Designing a Minibinder for Ferredoxin

A proline, with its rigid ring, sits between a cysteine and a serine in a loop of our target, ferredoxin. Around it lie another cysteine-bearing loop and several acidic side chains. We approach this site with a 92-residue minibinder.

Target sequence: MGLKVRVDQDTCTACELCYDRIPEVFKDIGDGIADVVKVDIEDGDERWMNVPEDLADDVQEVADECPSGSIIVEEE

Starting binder: SRRRILRKIIEALRALQRGDVRRARRLKEEVAREFERLSRREPLSRRFKRIVKDFIMFMELYLRDRRRMERIEGGRYFIRVYIRKSEELLNQ

Predicted starting complex, target first:
Amino acid sequence: MGLKVRVDQDTCTACELCYDRIPEVFKDIGDGIADVVKVDIEDGDERWMNVPEDLADDVQEVADECPSGSIIVEEE
Amino acid sequence: SRRRILRKIIEALRALQRGDVRRARRLKEEVAREFERLSRREPLSRRFKRIVKDFIMFMELYLRDRRRMERIEGGRYFIRVYIRKSEELLNQ
């Protein structure tokens, strides 16, 4: 089963955890706010990246560790 | 003043590192009041406003679920990062 991930940039507190831990998936867009490194699925304002299978557990972990819950993971 | 607010943010975050949540709560309340007053009287940079707003939001999350915030890595990351960001702005 595949996962997709996006960042809710309105709630992101710029703690730097996600892209410090997983730079293959997340990046700093200039003010510490996170975004995905590439967009595989665009649904309105939602910019989703397909999560590489070997990074799925790591991505779910950083989502759980995000203070504001700004990393949104969904199954595809 | 702007500098006083930044010093209180740093002190509040360091208080959390030492487990002194009561002091951090008091300082957060002071920061919120002083920021509101300052923002009505003078223009403030985008970076300064962002630091204050992020700090206040983090403190609200922390006070609602202290146990979770002390457990998760993102909580410790935020504290370290925002002490650094606040110190950087003080030195400009």

Every structure and binding outcome here is computed rather than measured. Each round applies changes to the reference, the best design so far.

1. Problem: Would ordering I72M with G74L give me a better predicted binder? Solution: No, a far worse one. In the reference, the binder's loop residue Ile72 rests against the target's Glu65 and Pro67, while Gly74, in helix 5, hydrogen-bonds to Glu65 backbone to backbone. The variant has no reliable placement. Leucine may crowd that close approach, but this round cannot separate the changes.

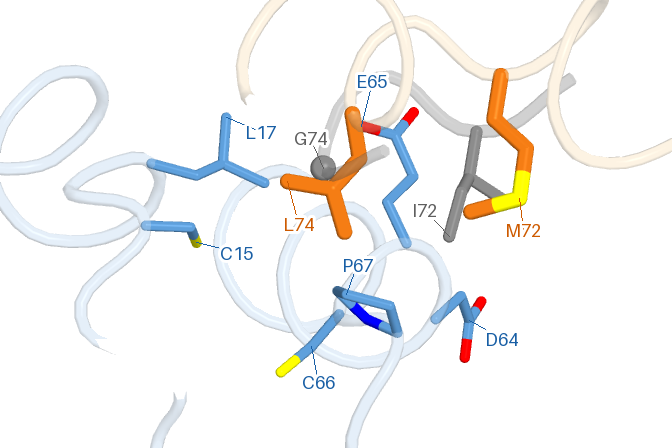
I72M and G74L near the target's Glu65 and Pro67, with old side chains gray, new ones orange and target residues blue. The close-ups each come from a single predicted structure, whose polar contacts are dashed; the description keeps to bonds found in a majority of the models.

2. Problem: If I introduce I72V and G75L, does predicted binding go down? Solution: Yes, it drops sharply. Valine shortens the side chain against Glu65 and Pro67, and leucine adds bulk where the binder's Gly75 just grazes Pro67. Either could spoil the fit, and the modelled complex is too uncertain to say which.

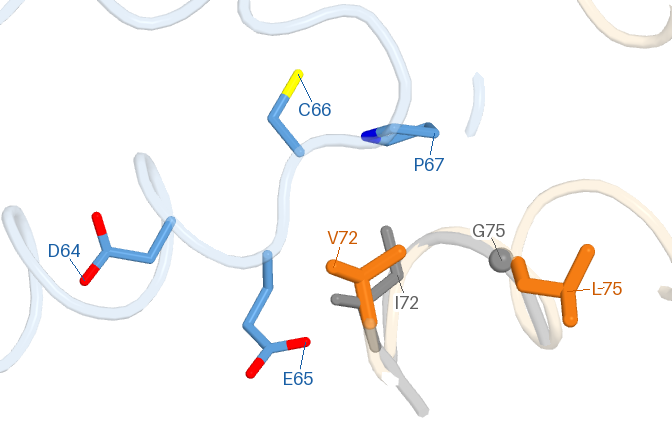
I72V and G75L beside the target's Glu65, Cys66 and Pro67.

3. Problem: In which direction does Y82F shift predicted affinity? Solution: Upward. Tyr82, in the binder's helix 5, hydrogen-bonds to the backbone of the target's Thr13. Phenylalanine gives up that bond and leans on Ala14 instead. The hydroxyl apparently contributes less than the new contact does. Y82F joins the reference.

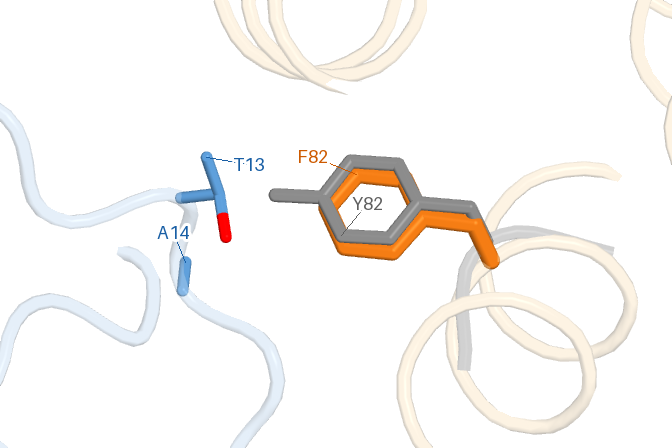
Y82F with the target's Thr13 and Ala14.

4. Problem: Is V81F predicted to help or harm binding? Solution: It harms, badly. The binder's Val81, also in helix 5, lies against the target's Glu16. With phenylalanine there, no dependable arrangement emerges, perhaps because the ring needs more room than this spot offers.

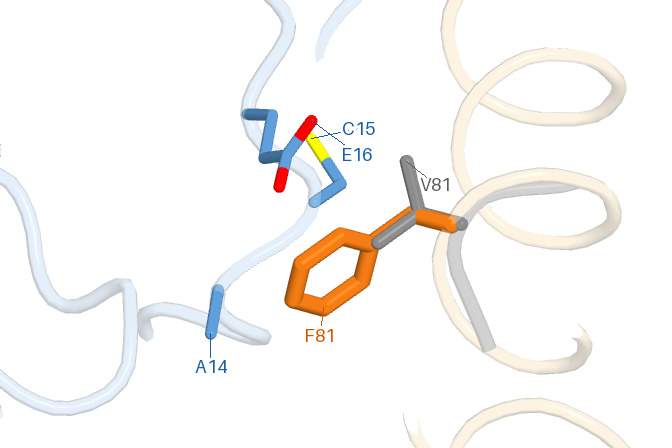
V81F near the target's Ala14, Cys15 and Glu16.

5. Problem: Would F78W give me a better binder in the predictions? Solution: No, a much worse one. Phe78 extends from the binder's helix 5 onto the target's Thr13 and Cys15. The tryptophan variant cannot be placed with confidence, which suggests that a double ring is too large to sit against this loop.

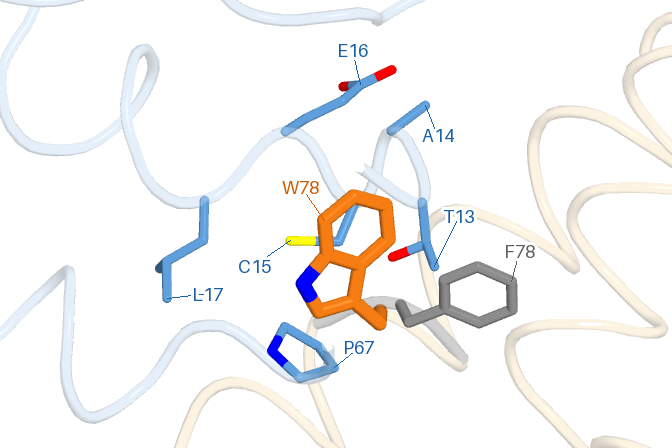
F78W laid onto the earlier design's pose, near the target's Thr13, Cys15 and Pro67.

6. Problem: If I introduce Y77N, is binding expected to go down? Solution: Yes, it drops. Tyr77, in the binder's helix 5, covers the target's Glu16, Leu17 and Asp20 and hydrogen-bonds to Asp20. Asparagine trades all this for a hydrogen bond to the Cys15 backbone, probably a poor substitute for a broad ring.

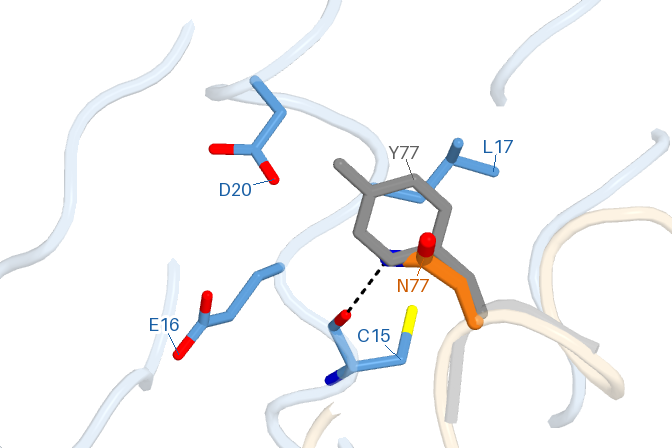
Y77N with the target's Cys15, Glu16, Leu17 and Asp20.

7. Problem: Which way does I72S move computed affinity? Solution: Steeply downward. Small, polar serine loses Pro67 and only brushes Glu65. The binder's Arg68 loses its hydrogen bond to the Cys66 backbone, and Gly74 swaps its backbone-to-backbone bond with Glu65 for a different bond to that residue. Isoleucine seems to steady its neighbours as well as supplying nonpolar contact.

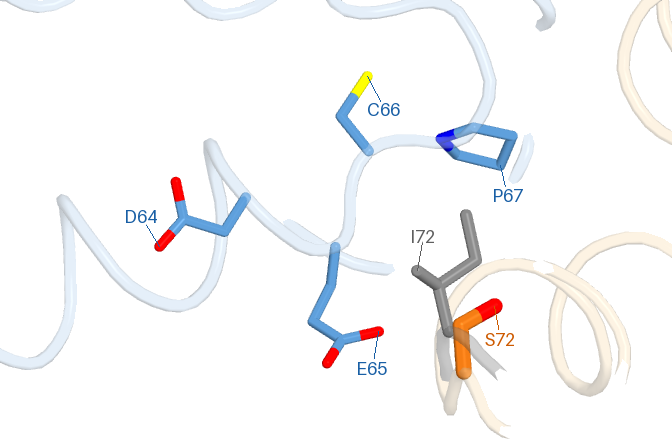
I72S beside the target's Glu65, Cys66 and Pro67.

8. Problem: Does I72M alone help or harm modelled binding? Solution: It harms. Methionine still reaches Glu65 and Pro67, but the binder's Arg68 again loses Cys66, and its Glu73 comes near the target's like-charged Glu61. A flexible chain may brace this loop less well than branched isoleucine. The loss is milder than in round 1, hinting that G74L added damage there, although the reference has since changed.

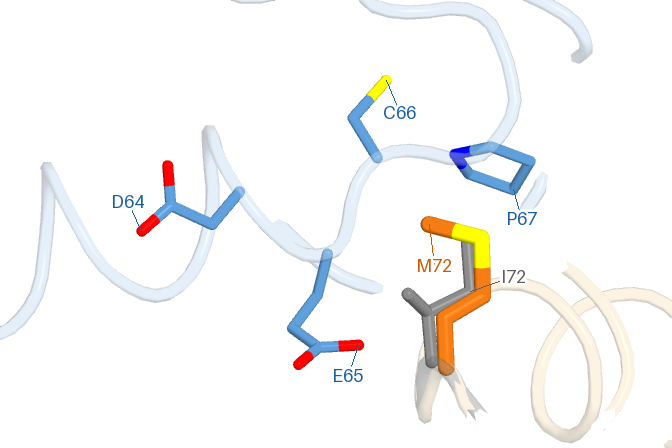
I72M with the target's Asp64, Glu65, Cys66 and Pro67.

9. Problem: Would ordering F78L get me a better predicted binder? Solution: No, a far worse one. Leucine keeps the position hydrophobic, yet the binder finds no convincing seat on the target. Contact with Thr13 and Cys15 may depend on phenylalanine's reach and flat face.

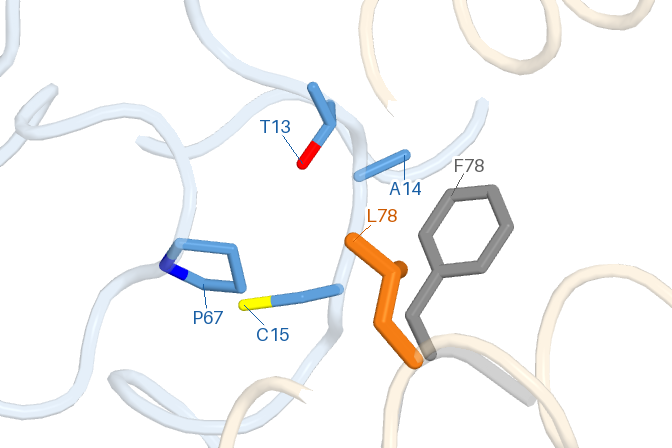
F78L near the target's Thr13, Cys15 and Pro67.

10. Problem: If I introduce Y77W and F82H, does computed binding go down? Solution: No, it goes up. Trp77 keeps ring contact with Glu16, Leu17 and Asp20, and hydrogen-bonds to the Cys15 backbone instead of Asp20. His82 replaces packing against Ala14 with a hydrogen bond to its backbone. The binder's Glu73 loses some contact with Glu65. Rings that can also bond to backbone plausibly suit this loop, though neither change can be credited alone. Both enter the reference.

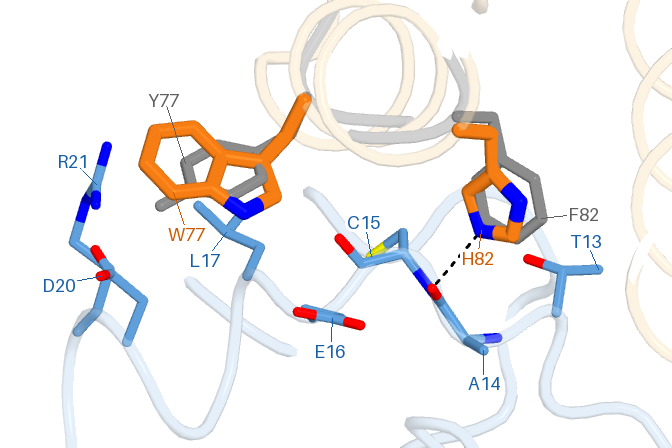
Y77W and F82H with the target's Ala14, Cys15, Glu16, Leu17 and Asp20.

11. Problem: In which direction does F78T shift expected affinity? Solution: Far downward. Threonine is short and partly polar, so it probably cannot cover Thr13 and Cys15 as the ring does. The modelled complex is too unreliable to show new contacts.

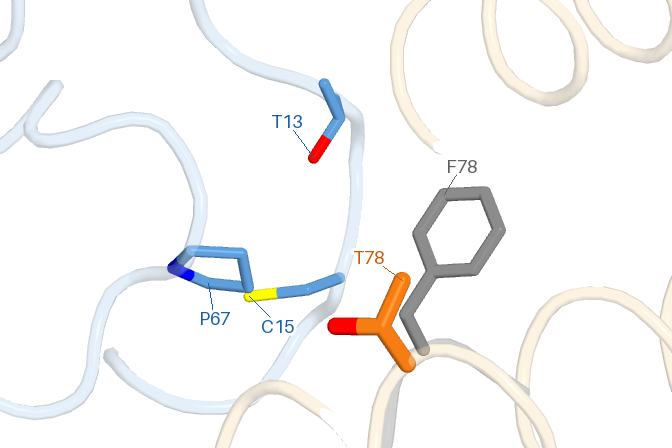
F78T near the target's Thr13, Cys15 and Pro67.

12. Problem: Is F78Y predicted to help or harm binding? Solution: It harms, though less than the other replacements here. Tyrosine still lies against Thr13 and Cys15, so the contacts do not explain the loss. One possibility is that its hydroxyl is sheltered from water without finding a partner.

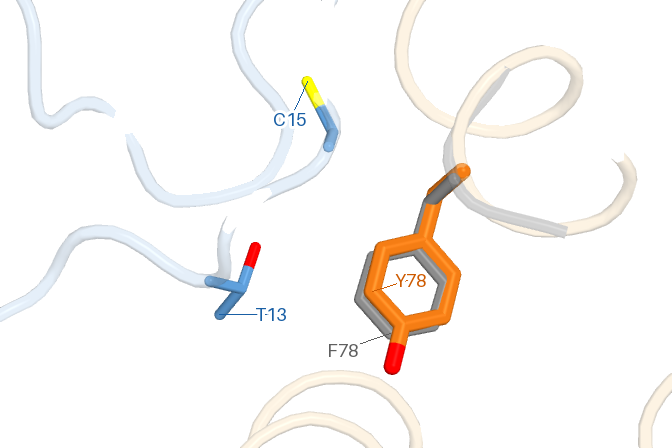
F78Y with the target's Thr13 and Cys15.

13. Problem: Would W77R give me a better binder in the predictions? Solution: No, a much worse one. Arginine forms a salt bridge with Asp20 and touches Cys15 and Leu17, while the binder's His82 gains a bond to the Thr13 backbone. However, tryptophan's contact with Glu16 and its hydrogen bond to Cys15 disappear. As with asparagine, a new polar interaction apparently cannot replace an aromatic surface.

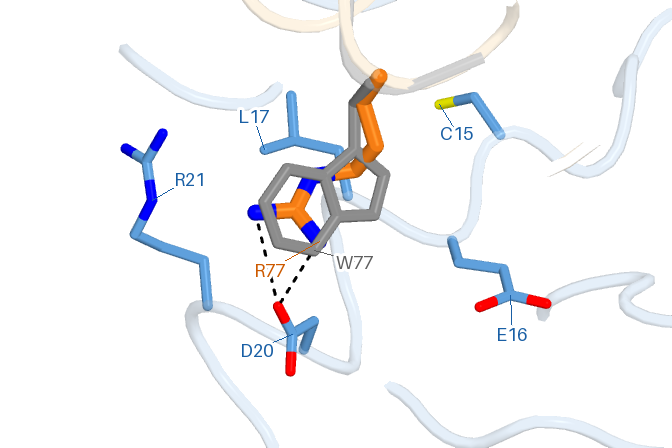
W77R with the target's Cys15, Glu16, Leu17 and Asp20.

14. Problem: If I introduce I72S into the current reference, does predicted binding go down? Solution: Yes, it drops sharply again. Serine leaves Pro67 and scarcely meets Glu65. The binder's Arg68 loses its bonds to the Asp64 and Cys66 backbones, and Gly74 loses its backbone pairing with Glu65. The changes in helix 5 do not appear to make isoleucine dispensable.

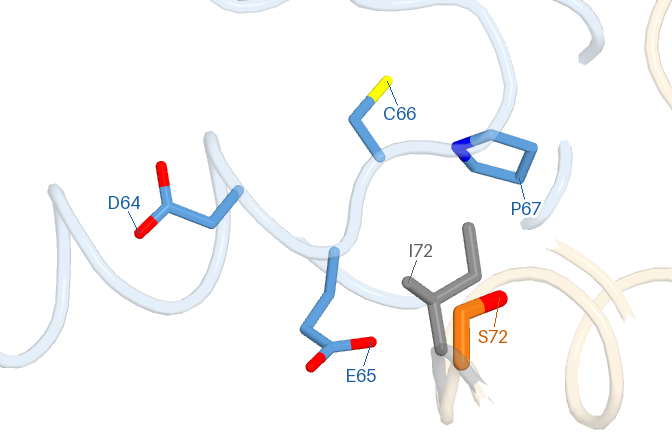
I72S near the target's Asp64, Glu65, Cys66 and Pro67.

15. Problem: Which way does D54T move modelled affinity? Solution: Upward. Position 54, in the binder's helix 3, touches the target's Thr13 both before and after, so the contacts leave the gain unexplained. Removing a negative charge beside an acidic target may help, and threonine's methyl group may suit Thr13. D54T joins the reference.

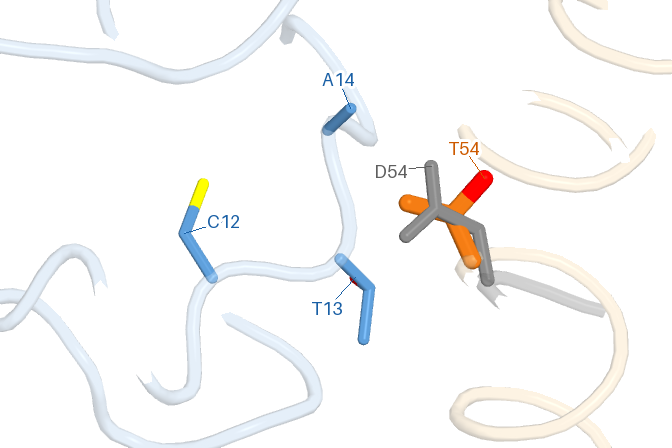
D54T with the target's Cys12, Thr13 and Ala14.

16. Problem: Are L63E and V81A together predicted to help or harm binding? Solution: Neither, really. Position 63, in the binder's helix 3, has no lasting target contact with either side chain, and Ala81 still touches Glu16. His82 trades its hydrogen bond to Ala14 for packing, while the binder's Lys85 gains a bond to the Ala14 backbone and contact with Glu16. These shifts may balance out. The reference stays as it is.

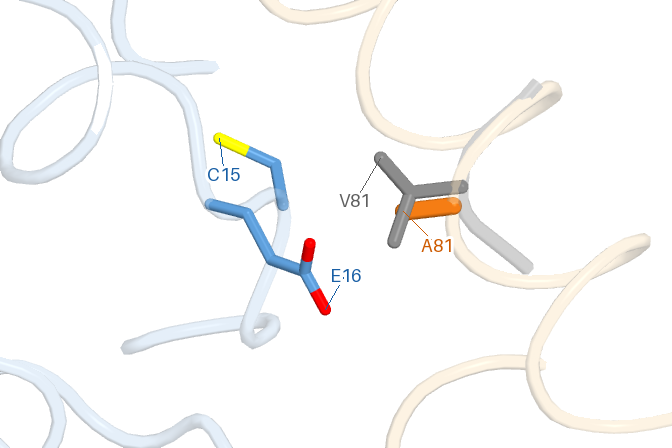
V81A with the target's Cys15 and Glu16.

The best design overall comes from round 15. It differs from the start by D54T, Y77W and Y82H, and is predicted to bind far better, with a confidently modelled interface.

Final binder: SRRRILRKIIEALRALQRGDVRRARRLKEEVAREFERLSRREPLSRRFKRIVKTFIMFMELYLRDRRRMERIEGGRWFIRVHIRKSEELLNQ

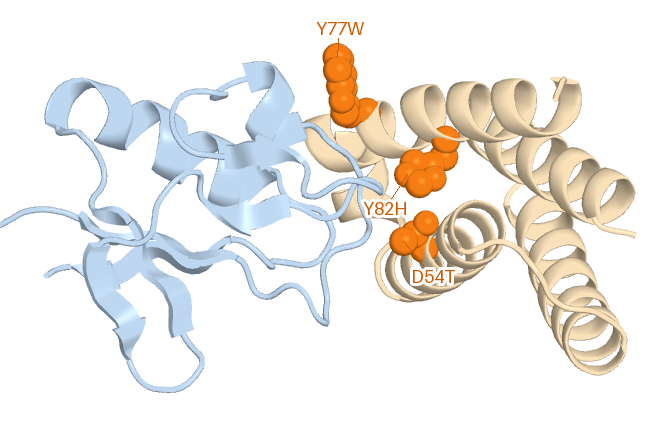
The whole final complex, with the target pale blue, the binder pale orange and side chains that differ from the start as orange spheres.

So what does this ferredoxin want? Around its Glu65 and Pro67, the predictions favor a branched, hydrophobic Ile72 on the binder, with Arg68 and Gly74 bonding to the target's backbone. Serine and methionine at 72 both fare worse. Glycines 74 and 75 look safest left alone, though each is changed only alongside position 72.

Along the target's stretch from Thr13 to Asp20, the predictions favor phenylalanine at binder position 78, ahead of larger, smaller or hydroxyl-bearing replacements. They favor a broad aromatic at 77, a compact side chain at 81 and neutral threonine over aspartate at 54. At 82, phenylalanine beats tyrosine, and histidine paired with Trp77 does better still.

Modelled salt bridges complete the interface, though no round tests them directly: the binder's Arg46 and Arg50 meet Asp31, its Arg84 and Lys85 meet Glu16, and its Glu73 meets Arg21. The predictions argue against adding bulk at 81, removing nonpolar contact at 72, or trading the ring at 77 for a hydrogen bond or salt bridge.